# Reading a nanobody interface on a Paenibacillaceae target, one change at a time

The landmark of this site is a tryptophan on a target helix, with a methionine nearby and several glutamates around it. The target is the large polyvalent protein associated domain-containing protein from Paenibacillaceae; the sequence shown may be one domain of it. The binder is a nanobody.

Target sequence: MHYESSTETAKKIRAALRRAFPGQTFSVRSSADSVSVSWEDGPFVPDVEDVLHAFQSYETRRSSGEDRREAVGYGWEGRRIVGAQYLRTSRRLSAARRARVAERLAEQGVSIQDATKPLLLAAEREIIQQQAHSVLEQMEAWEAAWSEYMHRLRQLEDLEAQGRYGYQLRMPRAALGRATQRLRALDPDFCRRLHI

Starting nanobody: EVQLVESGGGLVQPGGSLRLSCAASGYAFTYYVMGWYRQAPGKGREFVAAITSDGRTKYADSVKGRFTISRDNSKNTVYLQMNSLRAEDTAVYYCAAVDVFTPGTFYWGQGTQVTVSS

Residues are numbered sequentially along each chain, not by an antibody scheme. Nobody has measured binding here: the structures and the outcomes alike come from a structure prediction model.

The tryptophan is the target's Trp142. In the starting model, the binder's Tyr37, Arg45, Phe106 and Trp108 pack against it. Beside it, the binder's Val33 sits among the target's Ala132, Val135, Leu136 and Met139. Further out, the binder's Lys58 forms salt bridges with the target's Glu137 and Glu140, and its Tyr31 reaches the target's Phe21, Pro43 and Asp47. Each variant below is compared with the reference, meaning the best design so far.

## Tryptophan in place of Ala96

This variant ranks lower than the reference, which stays as it is. Ala96, in CDR3, only grazes the target's Met139. Tryptophan packs firmly against that methionine, but the whole binder shifts, and Val33 loses its contacts with the target's Leu136 and Met139. The likely reason is size: the large ring gains one contact while disturbing better-placed neighbors.

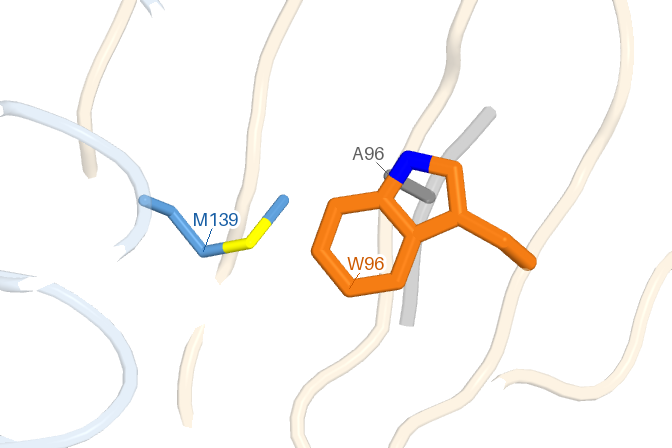
Tryptophan in place of Ala96, near the target's Met139; the old side chain is gray, the new one orange and the target blue. Throughout, dashed lines are the polar contacts of just the one model drawn; a bond that most other predictions lack is treated as absent in the text.

## Glutamine in place of Tyr27

The change makes no clear difference, and the reference is kept. Tyr27, in CDR1, packs on the target's Ala20, Asp50 and Val51, whereas glutamine just brushes Val51. Since so much contact goes at so little cost, the tyrosine ring probably contributes little here.

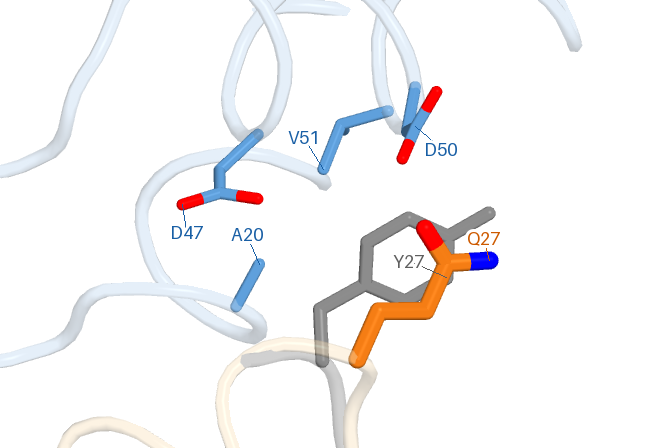
Glutamine in place of Tyr27, with the target's Ala20, Asp47, Asp50 and Val51.

## Asparagine in place of Tyr59

Here too the ranking is about level with the reference, which carries on unchanged. Tyr59, in CDR2, has only a marginal contact with the target's Glu140, and asparagine has no steady one. There is little to lose at this position, which would explain the result.

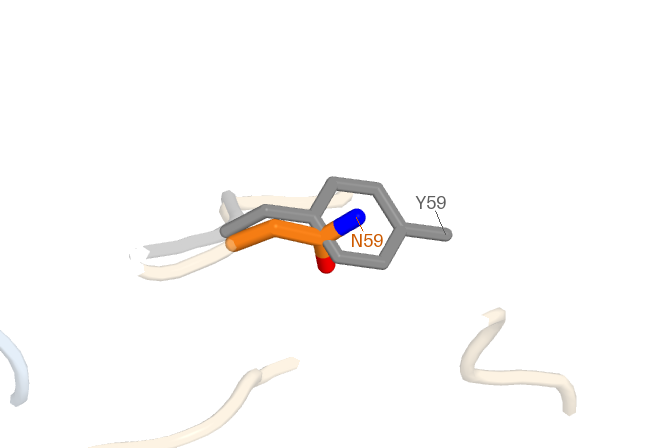
Asparagine in place of Tyr59; no target residue is close enough to be drawn.

## Tyrosine in place of Phe101

This variant is on a par with the reference and does not replace it. Phe101, in CDR3, packs on the target's Gly42 and Pro43. Tyrosine keeps Gly42 and exchanges Pro43 for Ile128. Both side chains are aromatic and similar in size, so the added hydroxyl seems to be tolerated without bringing a benefit.

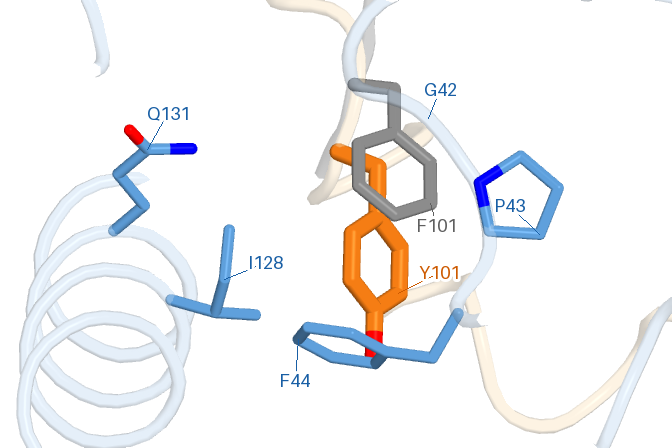
Tyrosine in place of Phe101, with the target's Gly42, Pro43, Phe44, Ile128 and Gln131.

## Leucine in place of Tyr31, histidine in place of Asp54, leucine in place of Val100

Together these changes give a poorer predicted binder, so the reference stands. In CDR1, Tyr31 packs on the target's Phe21, Pro43 and Asp47 and hydrogen-bonds to Asp47 and to the backbone of Phe44; leucine keeps only Pro43. In CDR2, Asp54 loses its hydrogen bond to the target's Gln129 when it becomes histidine. In CDR3, leucine at 100 packs on Gln131, Ala132 and Val135, but the backbone hydrogen bond to Gln131 disappears. Lost polar contacts may explain the drop, though the three changes cannot be separated.

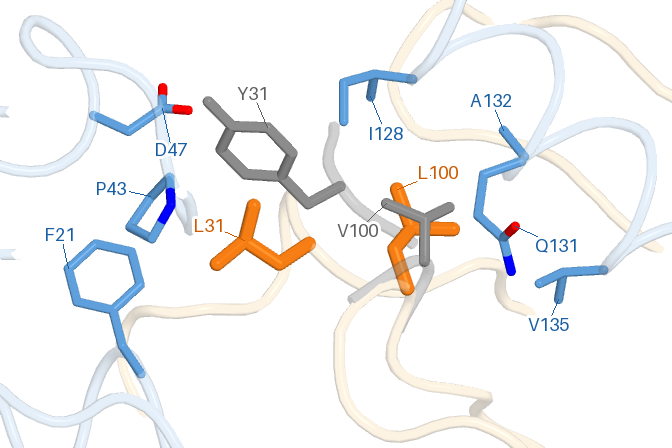
Leucine in place of Val100 and of Tyr31, with the target's Phe21, Pro43, Asp47, Ile128, Gln131, Ala132 and Val135.

## Isoleucine in place of Tyr32, tyrosine in place of Met34, aspartate in place of Phe106

The triple variant ranks level with the reference, which is retained. Tyr32 and Met34, both in CDR1, have only marginal target contacts, and changing them alters little. Phe106, in CDR3, is different: it packs on the target's Met139, Trp142 and Asp187, and aspartate touches nothing steadily. The contacts do not explain why losing all that costs so little, and one change may be masking another.

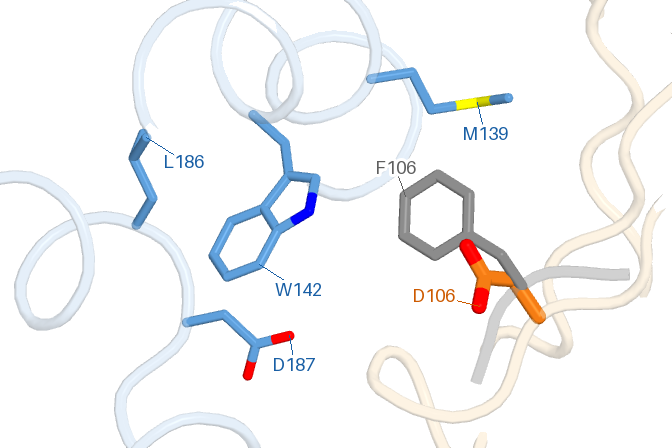
Aspartate in place of Phe106, with the target's Met139, Trp142, Leu186 and Asp187.

## Isoleucine in place of Val100

This variant ranks higher and becomes the new reference. Val100, in CDR3, packs on the target's Ala132 and makes a backbone hydrogen bond to Gln131. Isoleucine still packs on Ala132, but that hydrogen bond is gone. The slightly larger greasy side chain may suit this nonpolar spot better, although the listed contacts show no gain that would prove it.

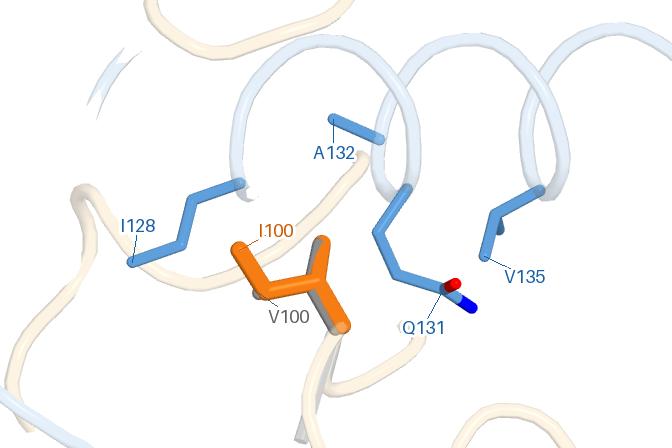
Isoleucine in place of Val100, with the target's Ile128, Gln131, Ala132 and Val135.

## Alanine in place of Tyr27, aspartate in place of Gly104, phenylalanine in place of Tyr107

Nothing much separates this variant from the reference, and Ile100 is carried forward without these changes. Alanine at 27 merely grazes the target's Arg19 and Ala20, where tyrosine packs on Ala20. In CDR3, aspartate at 104 stays at the margin of the interface, while phenylalanine at 107 packs more closely on Pro22. As with glutamine earlier, shrinking Tyr27 comes at no visible cost, though here two other changes accompany it.

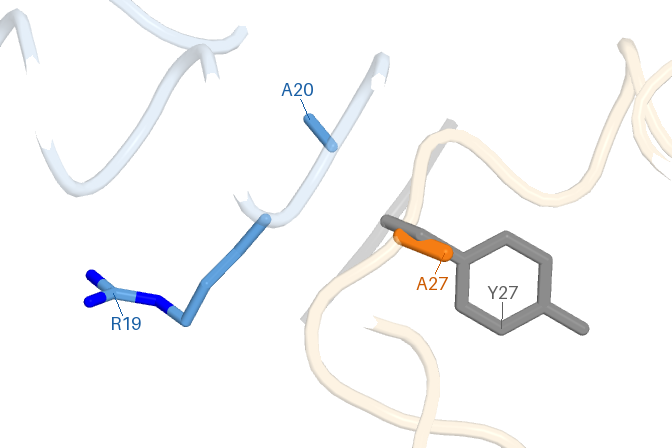
Alanine in place of Tyr27, with the target's Arg19 and Ala20.

## Glycine in place of Ser53

The outcome is neutral, and the reference remains. Ser53, in CDR2, has no steady contact with the target, and neither does glycine. Small rearrangements appear elsewhere, such as the binder's Tyr37 packing on Trp142 instead of Glu143, but a residue facing no partner probably has little influence.

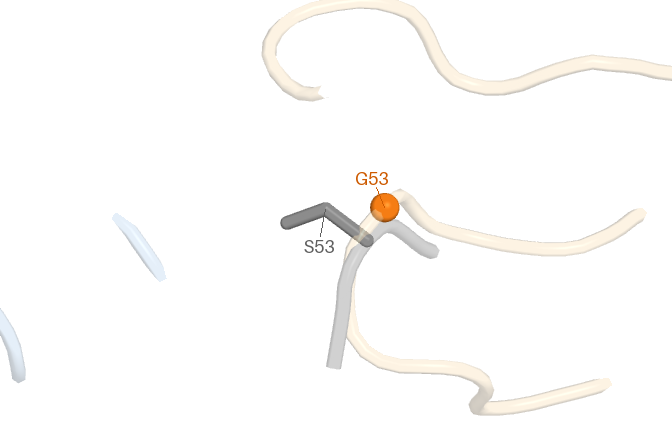
Glycine in place of Ser53; no target residue is close enough to be drawn.

## Proline in place of Ile51

This variant ranks far lower, and the reference is kept. Ile51, in CDR2, lightly touches the target's Leu136, and so does proline. What changes is the surroundings: the binder shifts, and Phe47 and Ala50 both lose their packing on Met139. As the direct contact is the same, proline's rigid ring probably does its harm within the binder.

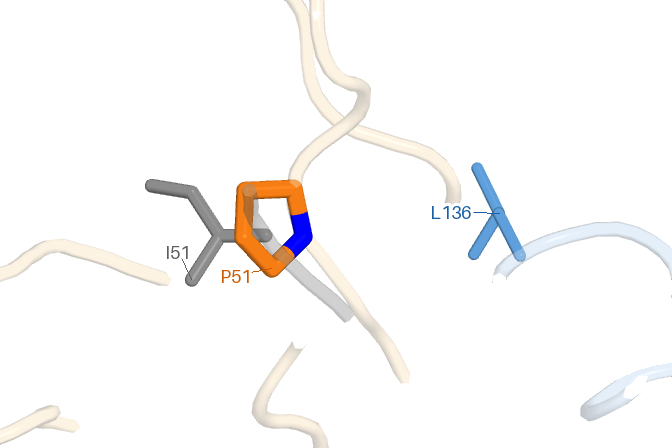
Proline in place of Ile51, with the target's Leu136.

## Threonine in place of Phe101

The result is a poorer predicted binder, and the reference does not move. In the current reference, Phe101 packs on the target's Gly42, Pro43 and Ile128; threonine keeps only Gly42. Tyrosine is tolerated here, so the loss probably reflects the missing bulk and aromatic ring.

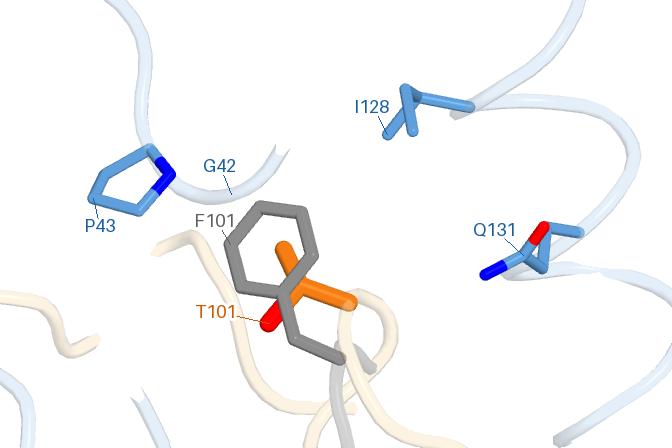
Threonine in place of Phe101, with the target's Gly42, Pro43, Ile128 and Gln131.

## Isoleucine in place of Thr30, glutamate in place of Asp54, serine in place of Asp99

This combination ranks higher, and all three changes enter the reference. Isoleucine at 30, in CDR1, makes a slight new contact with the target's Asp47. Glutamate at 54, in CDR2, keeps the negative charge but loses the hydrogen bond to Gln129. Serine at 99, in CDR3, grazes Val135 where aspartate grazed Gly23. Elsewhere, the binder's Tyr37 and Arg45 now pack on Trp142. These contacts do not clearly explain the gain, and no single change can be credited.

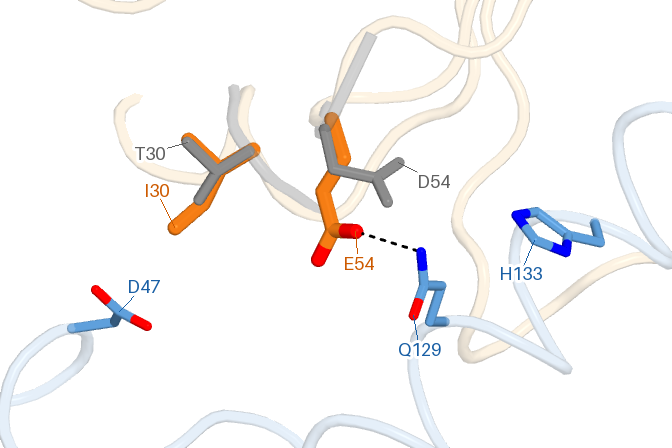
Glutamate in place of Asp54 and isoleucine in place of Thr30, with the target's Asp47, Gln129 and His133.

## Methionine in place of Val33

The variant falls far below the reference, which stays. Val33, in CDR1, packs on the target's Ala132, Val135, Leu136 and Met139. With methionine there, the model no longer settles on a trustworthy way for the two proteins to dock. Methionine is also greasy, so its greater length is the likelier problem in a tightly packed spot.

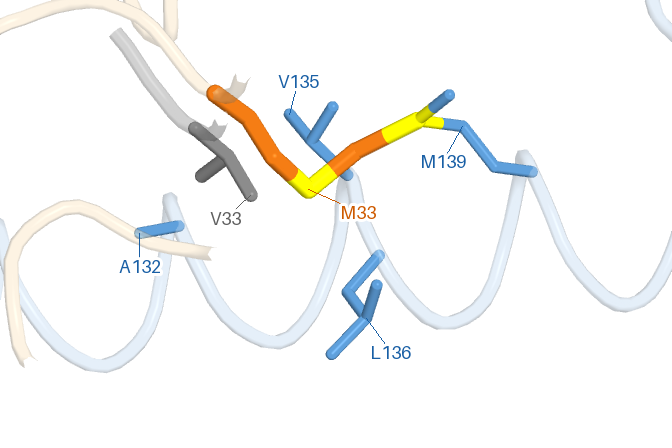
Methionine in place of Val33, with the target's Ala132, Val135, Leu136 and Met139.

## Glycine in place of Ala28

Glycine gives a better predicted binder and joins the reference. Ala28, in CDR1, packs on the target's Phe21, which glycine only skims. Meanwhile, the backbone of the binder's Glu1 pairs with that of Arg19, while Ile100 loses a backbone hydrogen bond to Gln131. The smaller residue may let the chain's start sit closer, but the mixed contacts leave the gain largely unexplained.

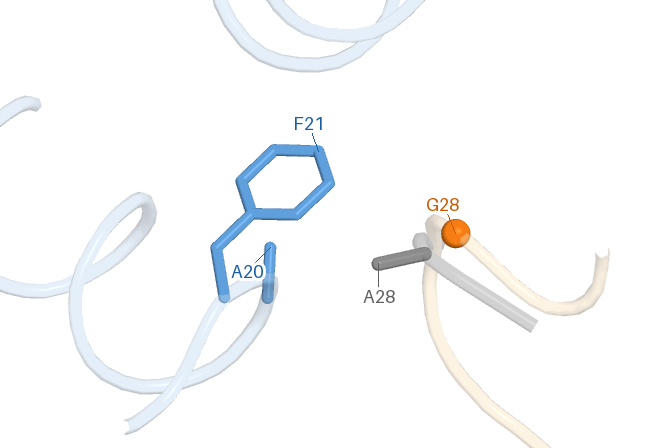
Glycine in place of Ala28, with the target's Ala20 and Phe21.

## Valine in place of Thr105

This change leaves the ranking about where it was, and the reference is unaltered. Thr105, in CDR3, has no steady partner in the current reference, and valine only brushes the target's Asp189. A nonpolar side chain has little to offer a charged one, which fits the flat result.

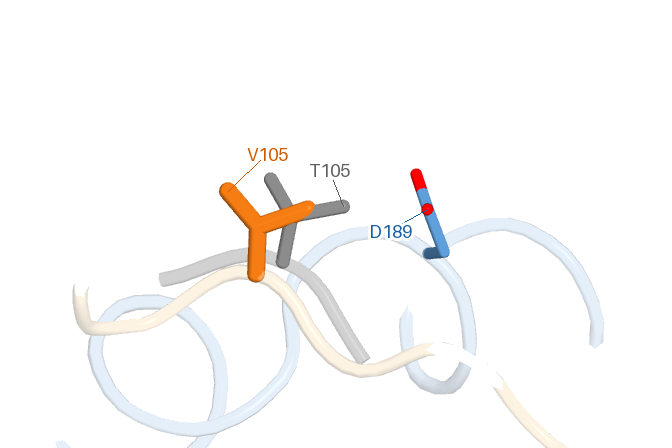
Valine in place of Thr105, with the target's Asp189.

## Phenylalanine in place of Ile100, methionine in place of Phe101, asparagine in place of Phe106

The three CDR3 changes together rank far lower, and the reference holds. Phenylalanine at 100 still packs on the target's Ile128, Gln131 and Ala132, and even regains the backbone hydrogen bond to Gln131. Methionine at 101 exchanges Pro43 for Ile128. Asparagine at 106 gives up Met139 and Leu186. So much contact survives that the size of the fall is not explained, nor can it be assigned to one change.

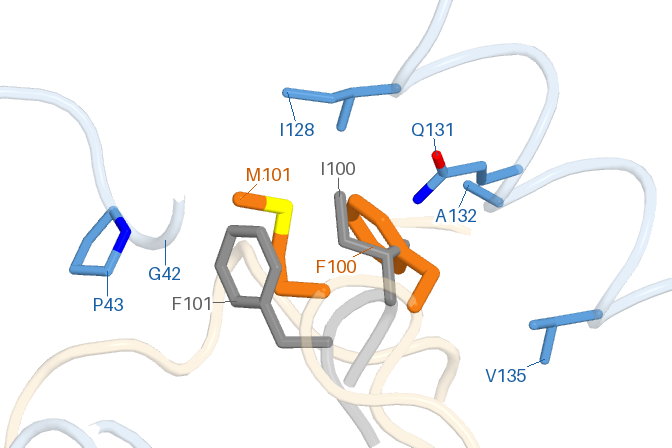
Phenylalanine in place of Ile100 and methionine in place of Phe101, with the target's Gly42, Pro43, Ile128, Gln131, Ala132 and Val135.

## Histidine in place of Val33

Histidine makes a far poorer predicted binder, and the reference keeps its valine. As with methionine, the model finds no dependable docking. Both replacements are larger than valine, so lack of room is the simplest shared explanation; histidine's polarity may add to the problem among such nonpolar neighbors.

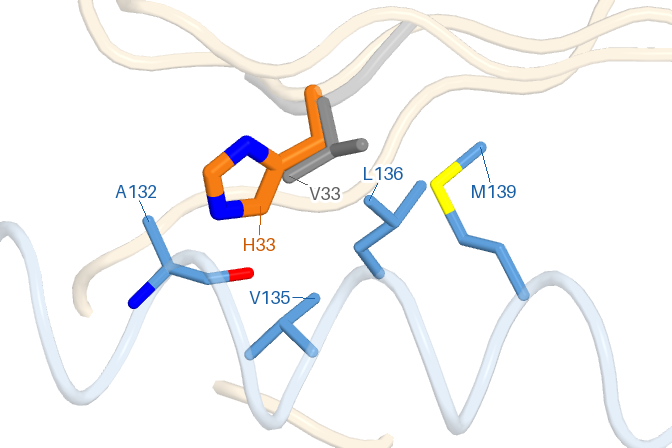
Histidine in place of Val33, with the target's Ala132, Val135, Leu136 and Met139.

## Glycine in place of Ser53, on the updated reference

Tested again on the newer background, this change is once more neutral and is not adopted. Neither residue steadily touches the target. Tyr27 loses its packing on Ala20, while two close pairings of like charge, Arg45 with the target's Arg193 and Glu46 with its Glu143, ease. None of this shifts the ranking.

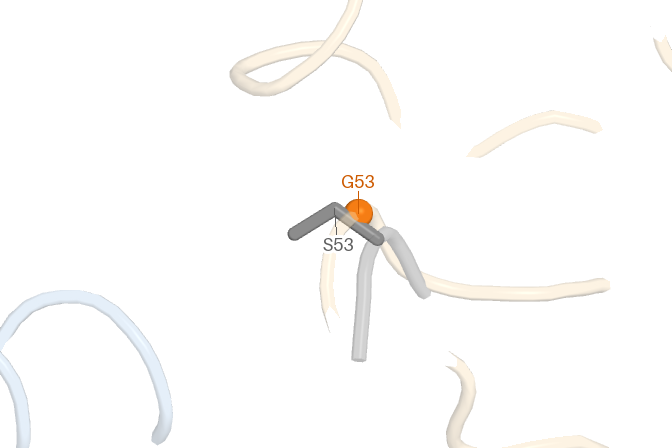
Glycine in place of Ser53 on the updated reference; no target residue is close enough to be drawn.

## The best design and what this target wants

The best design is the reference reached with glycine at 28. It also carries isoleucine at 30 and 100, glutamate at 54 and serine at 99, and it ranks far higher than the starting nanobody.

Final nanobody: EVQLVESGGGLVQPGGSLRLSCAASGYGFIYYVMGWYRQAPGKGREFVAAITSEGRTKYADSVKGRFTISRDNSKNTVYLQMNSLRAEDTAVYYCAAVSIFTPGTFYWGQGTQVTVSS

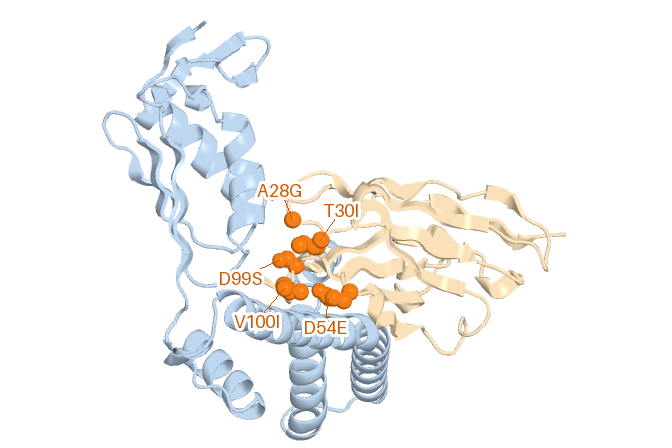
The whole final complex, with the target pale blue, the binder pale orange and the side chains that differ from the start shown as orange spheres.

The predictions favor a compact, nonpolar residue at 33, facing the target's Ala132, Val135, Leu136 and Met139; valine is the one to keep, as methionine and histidine both fail badly. At 100, isoleucine is preferred over valine. Leucine and phenylalanine appear there only in losing combinations, so neither is ruled out. At 101, an aromatic side chain suits the target's Gly42 and Pro43, and threonine is too little.

Tyr31 is worth keeping for its hydrogen bonds to the target's Asp47 and Phe44, though its one replacement came with other changes. Lys58, which forms a salt bridge with Glu140, and Arg56, which hydrogen-bonds to His133, look well matched but were never varied. Around Trp142, the role of Phe106 remains unclear.

Glycine at 28 is favored, while positions 27, 53 and 59 tolerate change and offer little leverage. The main things to avoid are extra bulk at 33 or 96 and proline at 51, where the predicted damage reaches well beyond the residue itself.